Antibody replacements at the surface of ribonuclease VapC

A glutamate on a helix of Janthinobacterium ribonuclease VapC, the target, sits where the heavy-chain loops of an antibody Fv converge. The structures and binding effects described here all come from computation, not measurement.

Target sequence: MGAYLVDTDVIVAARKGSAAPAGVVAFFEQIAPEDRYVPVQVIAELRAGIQPSWRREAALDALALEGWLEAVLAEYAPRLLEFDLDCALVCARLQGRGTMLSVDRQIAAMGIAYGLTVVSGRLDSFAAQGLRLENPFK

Starting Fv: VH: QVQLVQSGAEVKKPGASVKVSCKASGYTFTSHAIHWVRQAPGQGLEWMGYIIPKNGETKYNEKFRGKATMTSDTSASTAYMELSSLRSDDTAVYYCARRLLFESGLAYWGQGTTVTVSS VL: DIVMTQSPSTLSASVGDRVTITCKASQDVWFDVAWYQQKPGKAPKLLISDTFFLASGVPSRFSGSGSGTEFTLTISSLQPDDFATYFCQQDWEDPYTFGQGTKLEIK

A model of the two together, with the target as the first chain:
């Protein structure tokens, strides 16, 4: 099996364990932890995503959500990938009209630069020449 | 089983008020907010607000601020919504509902309380 | 307020059809979108939470996808029980607004 760069939606879906979408469950069963990488931008999206919608009601669940994010960070700590100069140069070459440094473009560039398959339910967001994509939500 | 059981239908004249109840069972009442949603006849759904029974905090959709008052009684595991100064356009079905932990959306709904305001 | 715009407003289909309903948010709502089914005289029933997750007891022919501002509910093979009105809802930012609804009718 090759190595994978895991998008935010797959991480979010995985928190339901065996109750997650069947393809997400299968992905985590088939792919060893050592072969699953997370771009640091996904951590930012997770942190940002758990904050605003919970400000008032999240006080009821805040400790559990923080505990979940801590567990994600602990699991992926040795396999967090940074957006470095090589990634930036690849990202520039993926140019199109519109926002060229979007988070999705950065993640796609990292997939190319590190030679990883991007796993996401949002394949259109990552489409780029030379990038392998998998959608586990199907 | 999580269950939300609402008070029965109400017919009111304009200017009156009504208090709808929502009795919760099958979970720890203080562990989740109770949301209120209205549906006018033939119309879509409108989120009205919620109450957090643990501390009494409320959040209102500004459209309903001053119209609706949400309260709860933790000893009775019951949430309430009072509508004041009723008008004919307050005629609707009013639902209470509760979310799942860590998920979007309202997983558990009361059966609805029809409030009819007629002159 | 975040506006959720559903399309189409009404959809006619036959049993066995693949049906797609879309919901567009007026701003980024991350994955905080739910889908509901409602039949006349009944409370809404949660179908999908957080864009992707089937609620308990919901058949696997229902699926959801999307992120950010565009979201889709798909029924892969329409069954007689599926003729109803469908709503999306965002709960990223209060007020937690619903789409205007899509009525799915038998052809």
């Amino acid at each position: 099996m090759g190595a994978y760069l895991v998008d935010t939606d797959v991480i979010v879906a995985a928190r339901k364990g065996s109750a997650a979408p069947a393809g997400v469950v299968a992905f985590f069963e088939q792919i060893a932890p050592e072969d699953r990488y997370v771009p640091v931008q996904v951590i930012a999206e997770l942190r940002a995503g758990i904050q605003p919608s919970w400000r008032r009601e999240a006080a009821l669940d805040a400790l559990a959500l923080e505990g979940w994010l801590e567990a994600v960070l602990a699991e992926y700590a040795p396999r967090l990938l940074e957006f470095d100069l090589d990634c930036a140069l690849v990202c520039a070459r993926l140019q199109g009209r519109g926002t060229m440094l979007s988070v999705d473009r950065q993640i796609a560039a990292m997939g190319i630069a590190y030679g990883l398959t991007v796993v996401s339910g949002r394949l259109d967001s990552f489409a780029a020449q030379g990038l392998r994509l998998e959608n586990p939500f199907k | 089983q999580v269950q939300l059981v609402q008070s029965g239908a109400e017919v009111k004249k304009p200017g009156a008020s009504v208090k709808v109840s929502c009795k919760a069972s099958g979970y720890t009442f203080t562990s989740h907010a109770i949301h209120w949603v209205r549906q006018a006849p033939g119309q879509g759904l409108e989120w009205m607000g919620y109450i957090i029974p643990k501390n009494g905090e409320t959040k209102y959709n500004e459209k309903f601020r001053g119209k609706a008052t949400m309260t709860s009684d933790t000893s009775a595991s019951t949430a309430y919504m009072e509508l004041s100064s009723l008008r004919s356009d307050d005629t609707a079905v009013y639902y209470c509902a509760r979310r799942l932990l860590f998920e979007s959306g309202l997983a558990y709904w009361g059966q609805g309380t029809t409030v009819t305001v007629s002159s | 307020d975040i506006v959720m715009t559903q399309s189409p407003s009404t959809l006619s289909a036959s049993v066995g059809d693949r049906v797609t309903i879309t919901c567009k948010a007026s701003q980024d709502v991350w994955f905080d979108v739910a889908w509901y089914q409602q039949k006349p005289g009944k409370a809404p029933k949660l179908l999908i939470s957080d864009t992707f997750f089937l609620a308990s007891g919901v058949p696997s022919r229902f699926s959801g996808s999307g992120s950010g501002t565009e979201f889709t509910l798909t029924i892969s093979s329409l069954q007689p029980d599926d003729f109803a009105t469908y709503f999306c809802q965002q709960d990223w930012e209060d007020p937690y607004t619903f789409g205007q609804g899509t009525k799915l009718e038998i052809k």

That glutamate is target E57, with residues numbered sequentially along each chain rather than by an antibody scheme. Each trial alters the parent sequence, meaning the best design so far, and is compared with it.

Light-chain Y96→R replaces a CDR-L3 tyrosine that has no steady contact with the target. Which binds more strongly, variant or parent?

Prediction: The variant appears stronger and becomes the parent sequence. The arginine forms a salt bridge with target E57, although heavy-chain L101 loses its packing against target D61. The added charge pairing probably accounts for the gain.

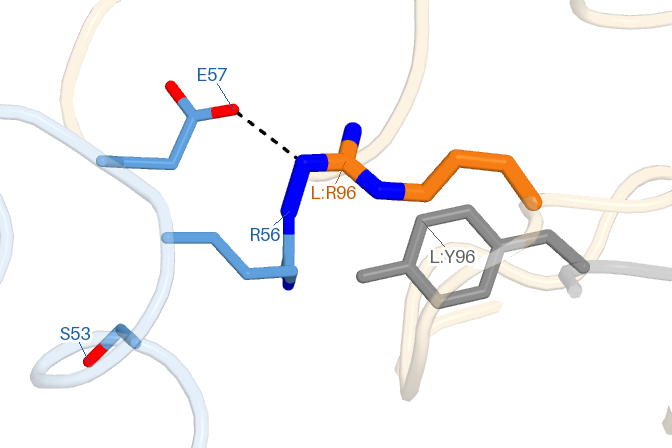
Light-chain Y96→R, with the old side chain gray, the new one orange and target S53, R56 and E57 blue. These views use one predicted model apiece and draw its polar contacts as dashes; only those that persist from model to model count as bonds in the text.

Heavy-chain Y50, in CDR-H2, grazes target R56 and E57. Were the binder to carry Y50→T, how would it fare?

Prediction: Likely on par with the parent, which is kept. Threonine just brushes E57, suggesting that the ring contributes little here.

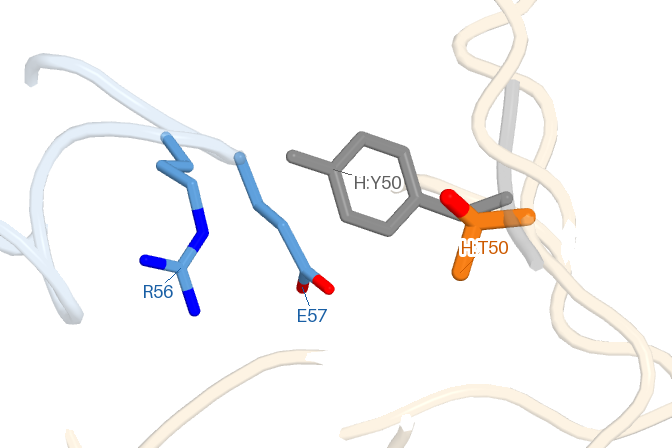
Heavy-chain Y50→T beside target R56 and E57.

Light-chain R96 pairs with target E57. Does the R96→E variant lose affinity?

Prediction: Yes, affinity is lost, so arginine stays. The glutamate holds no steady contact, and an attraction to E57 has presumably become a repulsion between like charges.

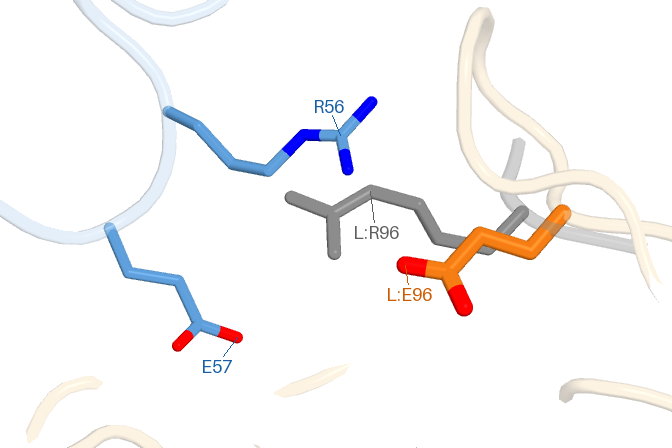
Light-chain R96→E beside target R56 and E57.

Light-chain F52, in CDR-L2, rests against target A13, P21 and F137. Is the binder improved by F52→Y?

Prediction: It appears not; binding worsens and the parent stands. Tyrosine keeps F137 but trades A13 and P21 for target G121, and contacts also shift in CDR-H3 and CDR-L1. The added hydroxyl may fit this nonpolar patch poorly and nudge the whole binder.

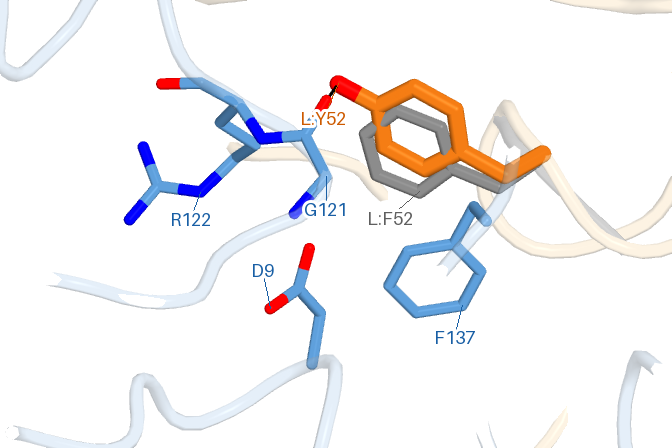
Light-chain F52→Y near target D9, G121, R122 and F137, with the old binder laid onto the new pose.

Light-chain F31, in CDR-L1, lies against target T8, D9 and V12. Which word describes binding after F31→V: stronger or weaker?

Prediction: Weaker, by a wide margin, and phenylalanine stays. The variant cannot be placed reliably on the target. A short, branched valine probably cannot cover the stretch of helix that the ring spans.

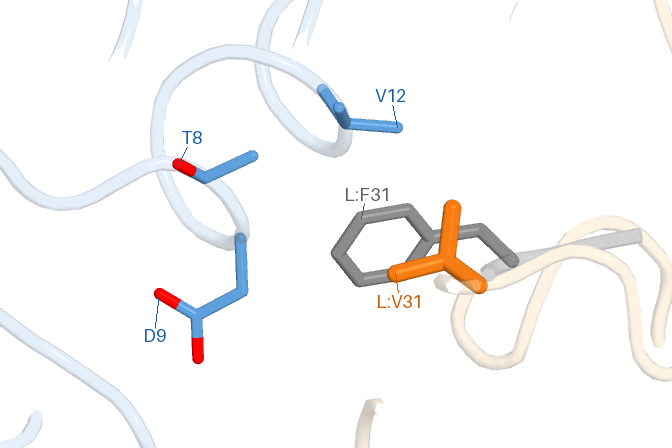
Light-chain F31→V beside target T8, D9 and V12.

Light-chain D91, in CDR-L3, hydrogen-bonds through its backbone to target R56. Does D91→A cost anything in binding?

Prediction: No, it gains binding and is carried forward. Alanine makes no lasting target contact, and heavy-chain F102 loses its backbone hydrogen bond to target R15, so the contacts do not explain the gain. One possibility is that removing a negative charge helps near an acidic part of the target.

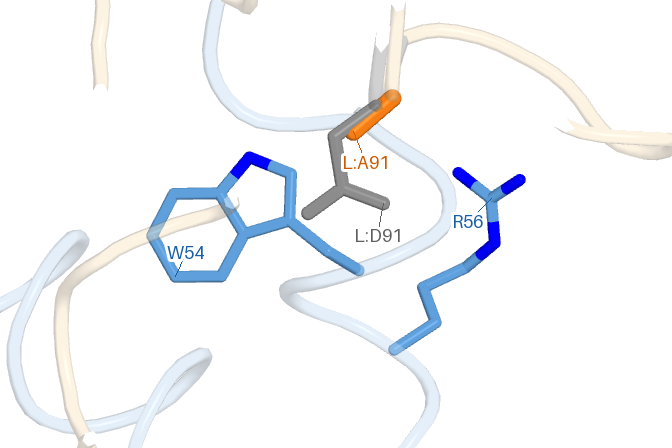
Light-chain D91→A beside target W54 and R56.

Light-chain F53, in CDR-L2, touches target A13 and K16. Rank F53→W against the parent: which binds more strongly?

Prediction: The variant appears stronger and takes over as parent. Tryptophan hydrogen-bonds to the A13 backbone and lies along target R15 and K16. Heavy-chain F102 regains its backbone bond to R15, while light-chain D50 loses its salt bridge to that arginine. The likely advantage is that an indole offers both a broader face and an NH donor, which phenylalanine lacks.

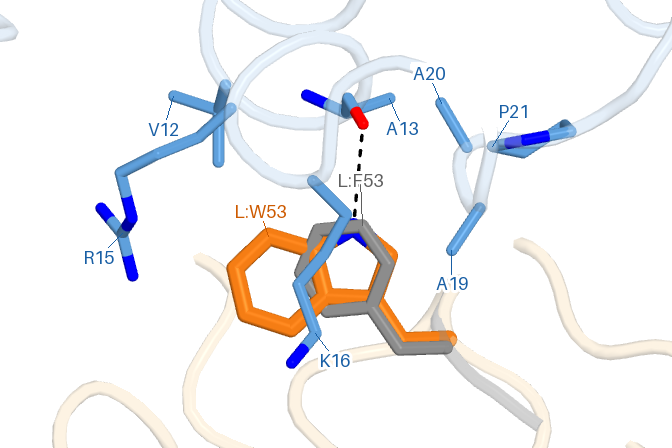
Light-chain F53→W among target residues including A13, R15, K16 and P21.

Light-chain D32, in CDR-L1, touches target P52 and hydrogen-bonds to target W54. How would a binder carrying D32→Q fare?

Prediction: Likely worse than the parent, which is retained. Glutamine holds neither contact. Although it can form hydrogen bonds, its extra length and missing charge may make it a poorer partner for W54.

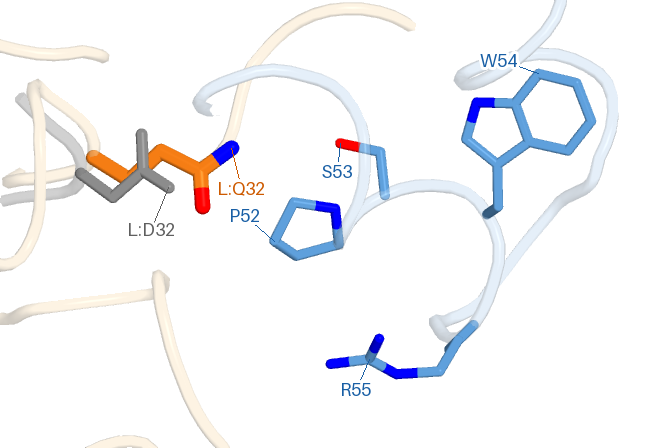
Light-chain D32→Q beside target P52, S53, W54 and R55.

Light-chain W30, in CDR-L1, nestles against target V12, L46 and G49. Does the W30→A variant lose affinity?

Prediction: Yes, a great deal is lost, and tryptophan stays. No dependable binding arrangement emerges. The indole bridges nonpolar residues from separate helical stretches, a surface that alanine's methyl group would presumably leave uncovered.

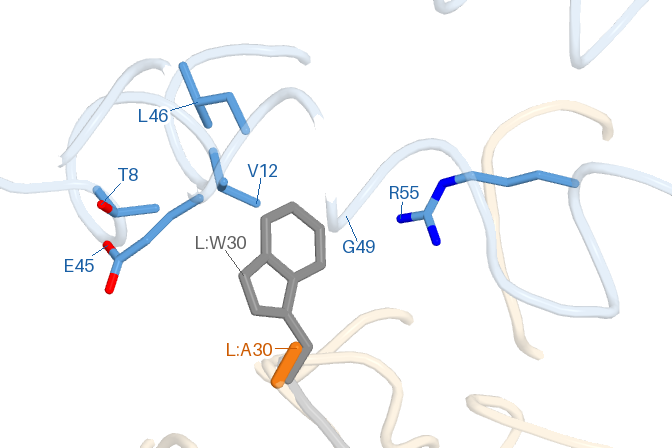
Light-chain W30→A, laid onto the earlier design's pose, near target V12, L46 and G49.

Heavy-chain L101, in CDR-H3, only skims target D61. Is the binder improved by L101→F?

Prediction: It appears not; binding is about the same, and the parent is unchanged. Phenylalanine reaches target L60, D61 and A64, while neighboring heavy-chain F102 exchanges packing against D61 for target R15 and L65. The rearrangement may offset whatever the new ring adds.

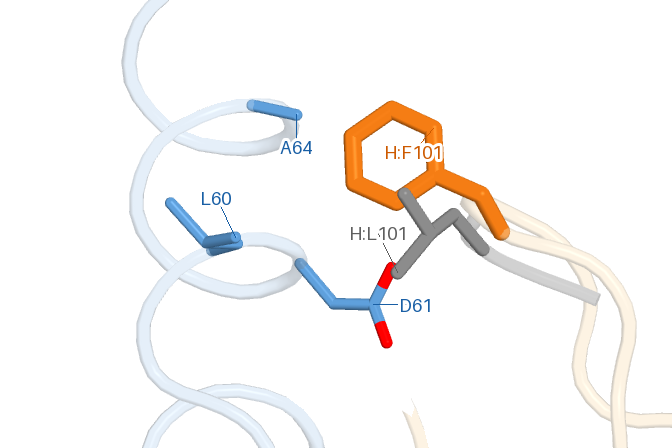
Heavy-chain L101→F beside target L60, D61 and A64.

Light-chain D32→T replaces the aspartate that meets target P52 and W54. Is binding stronger or weaker?

Prediction: Weaker, so aspartate remains. Threonine, like glutamine, makes no steady target contact. Since both a compact and a longer neutral side chain fall short, the position seems to need the charge or geometry of aspartate's carboxylate.

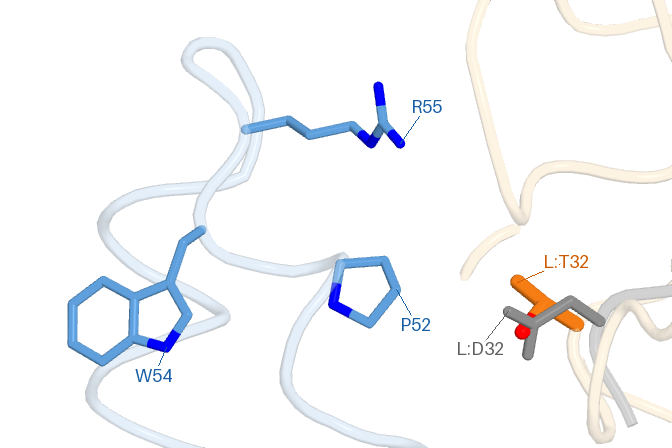
Light-chain D32→T beside target P52, W54 and R55.

Light-chain W30→T puts threonine where the indole meets target V12, L46 and G49. Does it cost anything in binding?

Prediction: Yes, binding falls sharply, and the replacement is dropped. The modelled complex is too uncertain to show contacts. As with alanine, the likely problem is too little nonpolar surface.

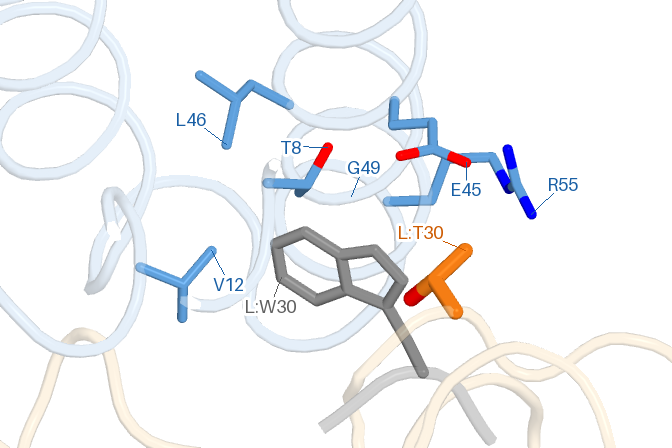
Light-chain W30→T near target V12, L46 and G49.

Light-chain F31→K puts lysine where the ring meets target T8, D9 and V12. Which ranks higher, variant or parent?

Prediction: The parent binds far more strongly and is kept. The variant has no trustworthy placement on the target. Lysine could in principle pair with D9, but that apparently cannot make up for the ring's packing.

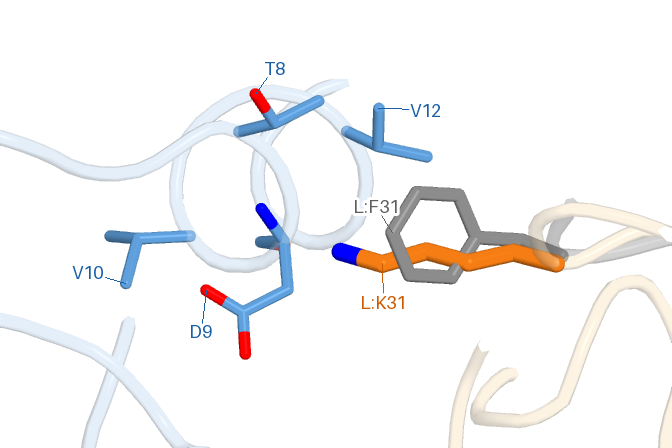
Light-chain F31→K, laid onto the earlier design's pose, near target T8, D9, V10 and V12.

Light-chain F31→M offers methionine to the same patch of target T8, D9 and V12. How would this binder fare?

Prediction: Likely much worse than the parent, which stays. Methionine touches D9 and V12 but misses T8. Taken with valine and lysine, this suggests that the patch needs a flat, rigid ring and that nonpolar character alone is insufficient.

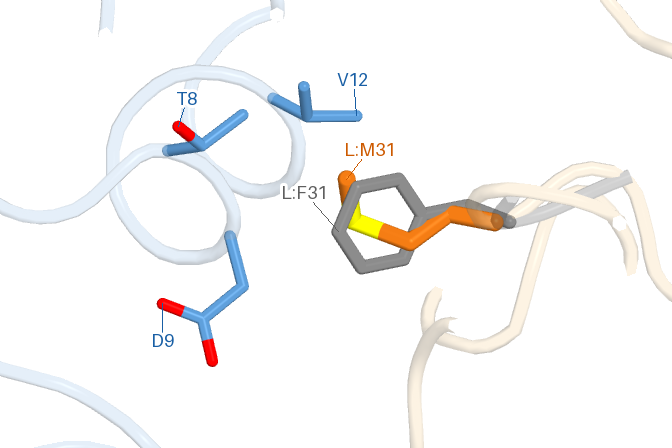
Light-chain F31→M beside target T8, D9 and V12.

Heavy-chain E103, in CDR-H3, forms a salt bridge with target K16. Does the E103→V variant lose affinity?

Prediction: Yes, the loss is large, and glutamate is retained. Valine scarcely reaches K16. The hydrogen bonds from heavy-chain F102 to target R15 and from light-chain W53 to target A13 also disappear, although light-chain D50 regains its salt bridge with R15. The pairing with K16 may both attract the target and steady neighboring contacts.

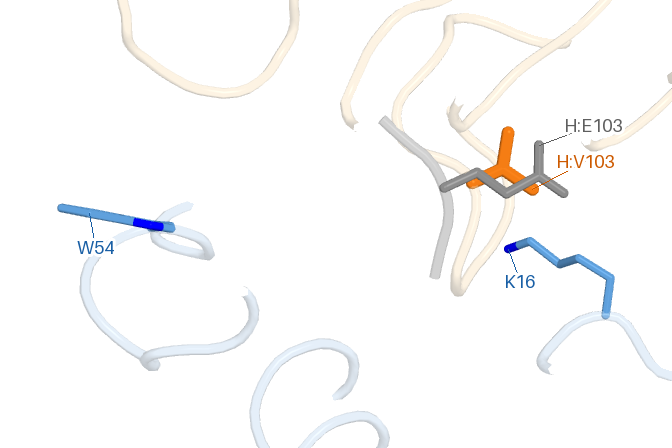
Heavy-chain E103→V beside target K16 and W54.

Light-chain W30→L substitutes leucine for the tryptophan lying against target V12, L46 and G49. Is the binder improved?

Prediction: It appears not; binding worsens greatly, and the parent stands. How this variant would sit on the target is unresolved. Leucine is hydrophobic and larger than alanine or threonine, so the shared loss points to a need for the indole's breadth and flatness.

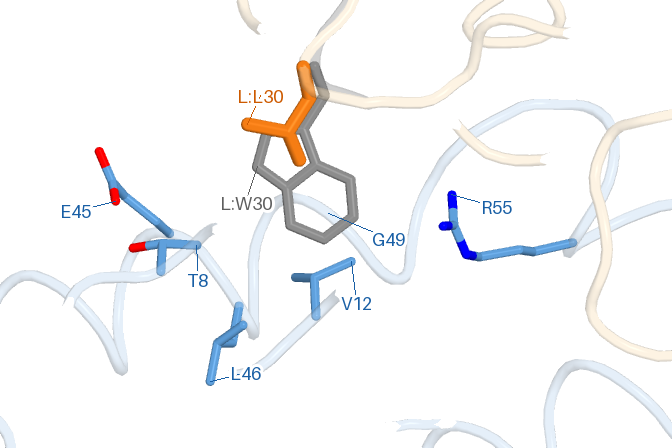
Light-chain W30→L, laid onto the earlier design's pose, near target V12, L46 and G49.

The best design of the series carries light-chain F53→W + D91→A + Y96→R, with the heavy chain unchanged. It is predicted to bind far better than the starting Fv, and its interface is modelled with confidence.

Final Fv: VH: QVQLVQSGAEVKKPGASVKVSCKASGYTFTSHAIHWVRQAPGQGLEWMGYIIPKNGETKYNEKFRGKATMTSDTSASTAYMELSSLRSDDTAVYYCARRLLFESGLAYWGQGTTVTVSS VL: DIVMTQSPSTLSASVGDRVTITCKASQDVWFDVAWYQQKPGKAPKLLISDTFWLASGVPSRFSGSGSGTEFTLTISSLQPDDFATYFCQQAWEDPRTFGQGTKLEIK

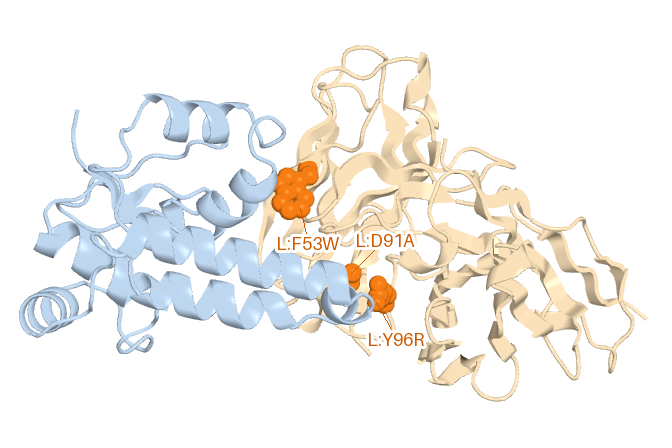
The whole final complex, with the target pale blue, the binder pale orange and side chains that differ from the start as orange spheres.

Against this target, the predictions favor light-chain aromatic rings supported by matched charges. Light-chain W30 covers target V12, L46 and G49, and light-chain F31 covers target T8, D9 and V12; every nonaromatic replacement tried at either brings a large predicted loss. In CDR-L2, position 52 favors phenylalanine over tyrosine, while position 53 favors a tryptophan that can hydrogen-bond to the target backbone.

Among polar contacts, the predictions favor arginine at light-chain 96, joining heavy-chain H35 and R99 around target E57, along with glutamate at heavy-chain 103 for target K16 and aspartate at light-chain 32 for target W54. They argue against acids at light-chain 91 and 96, and against neutral substitutes at light-chain 32 or heavy-chain 103. Heavy-chain positions 50 and 101 tolerate the replacements tried, but extra contact at 101 brings no computed gain.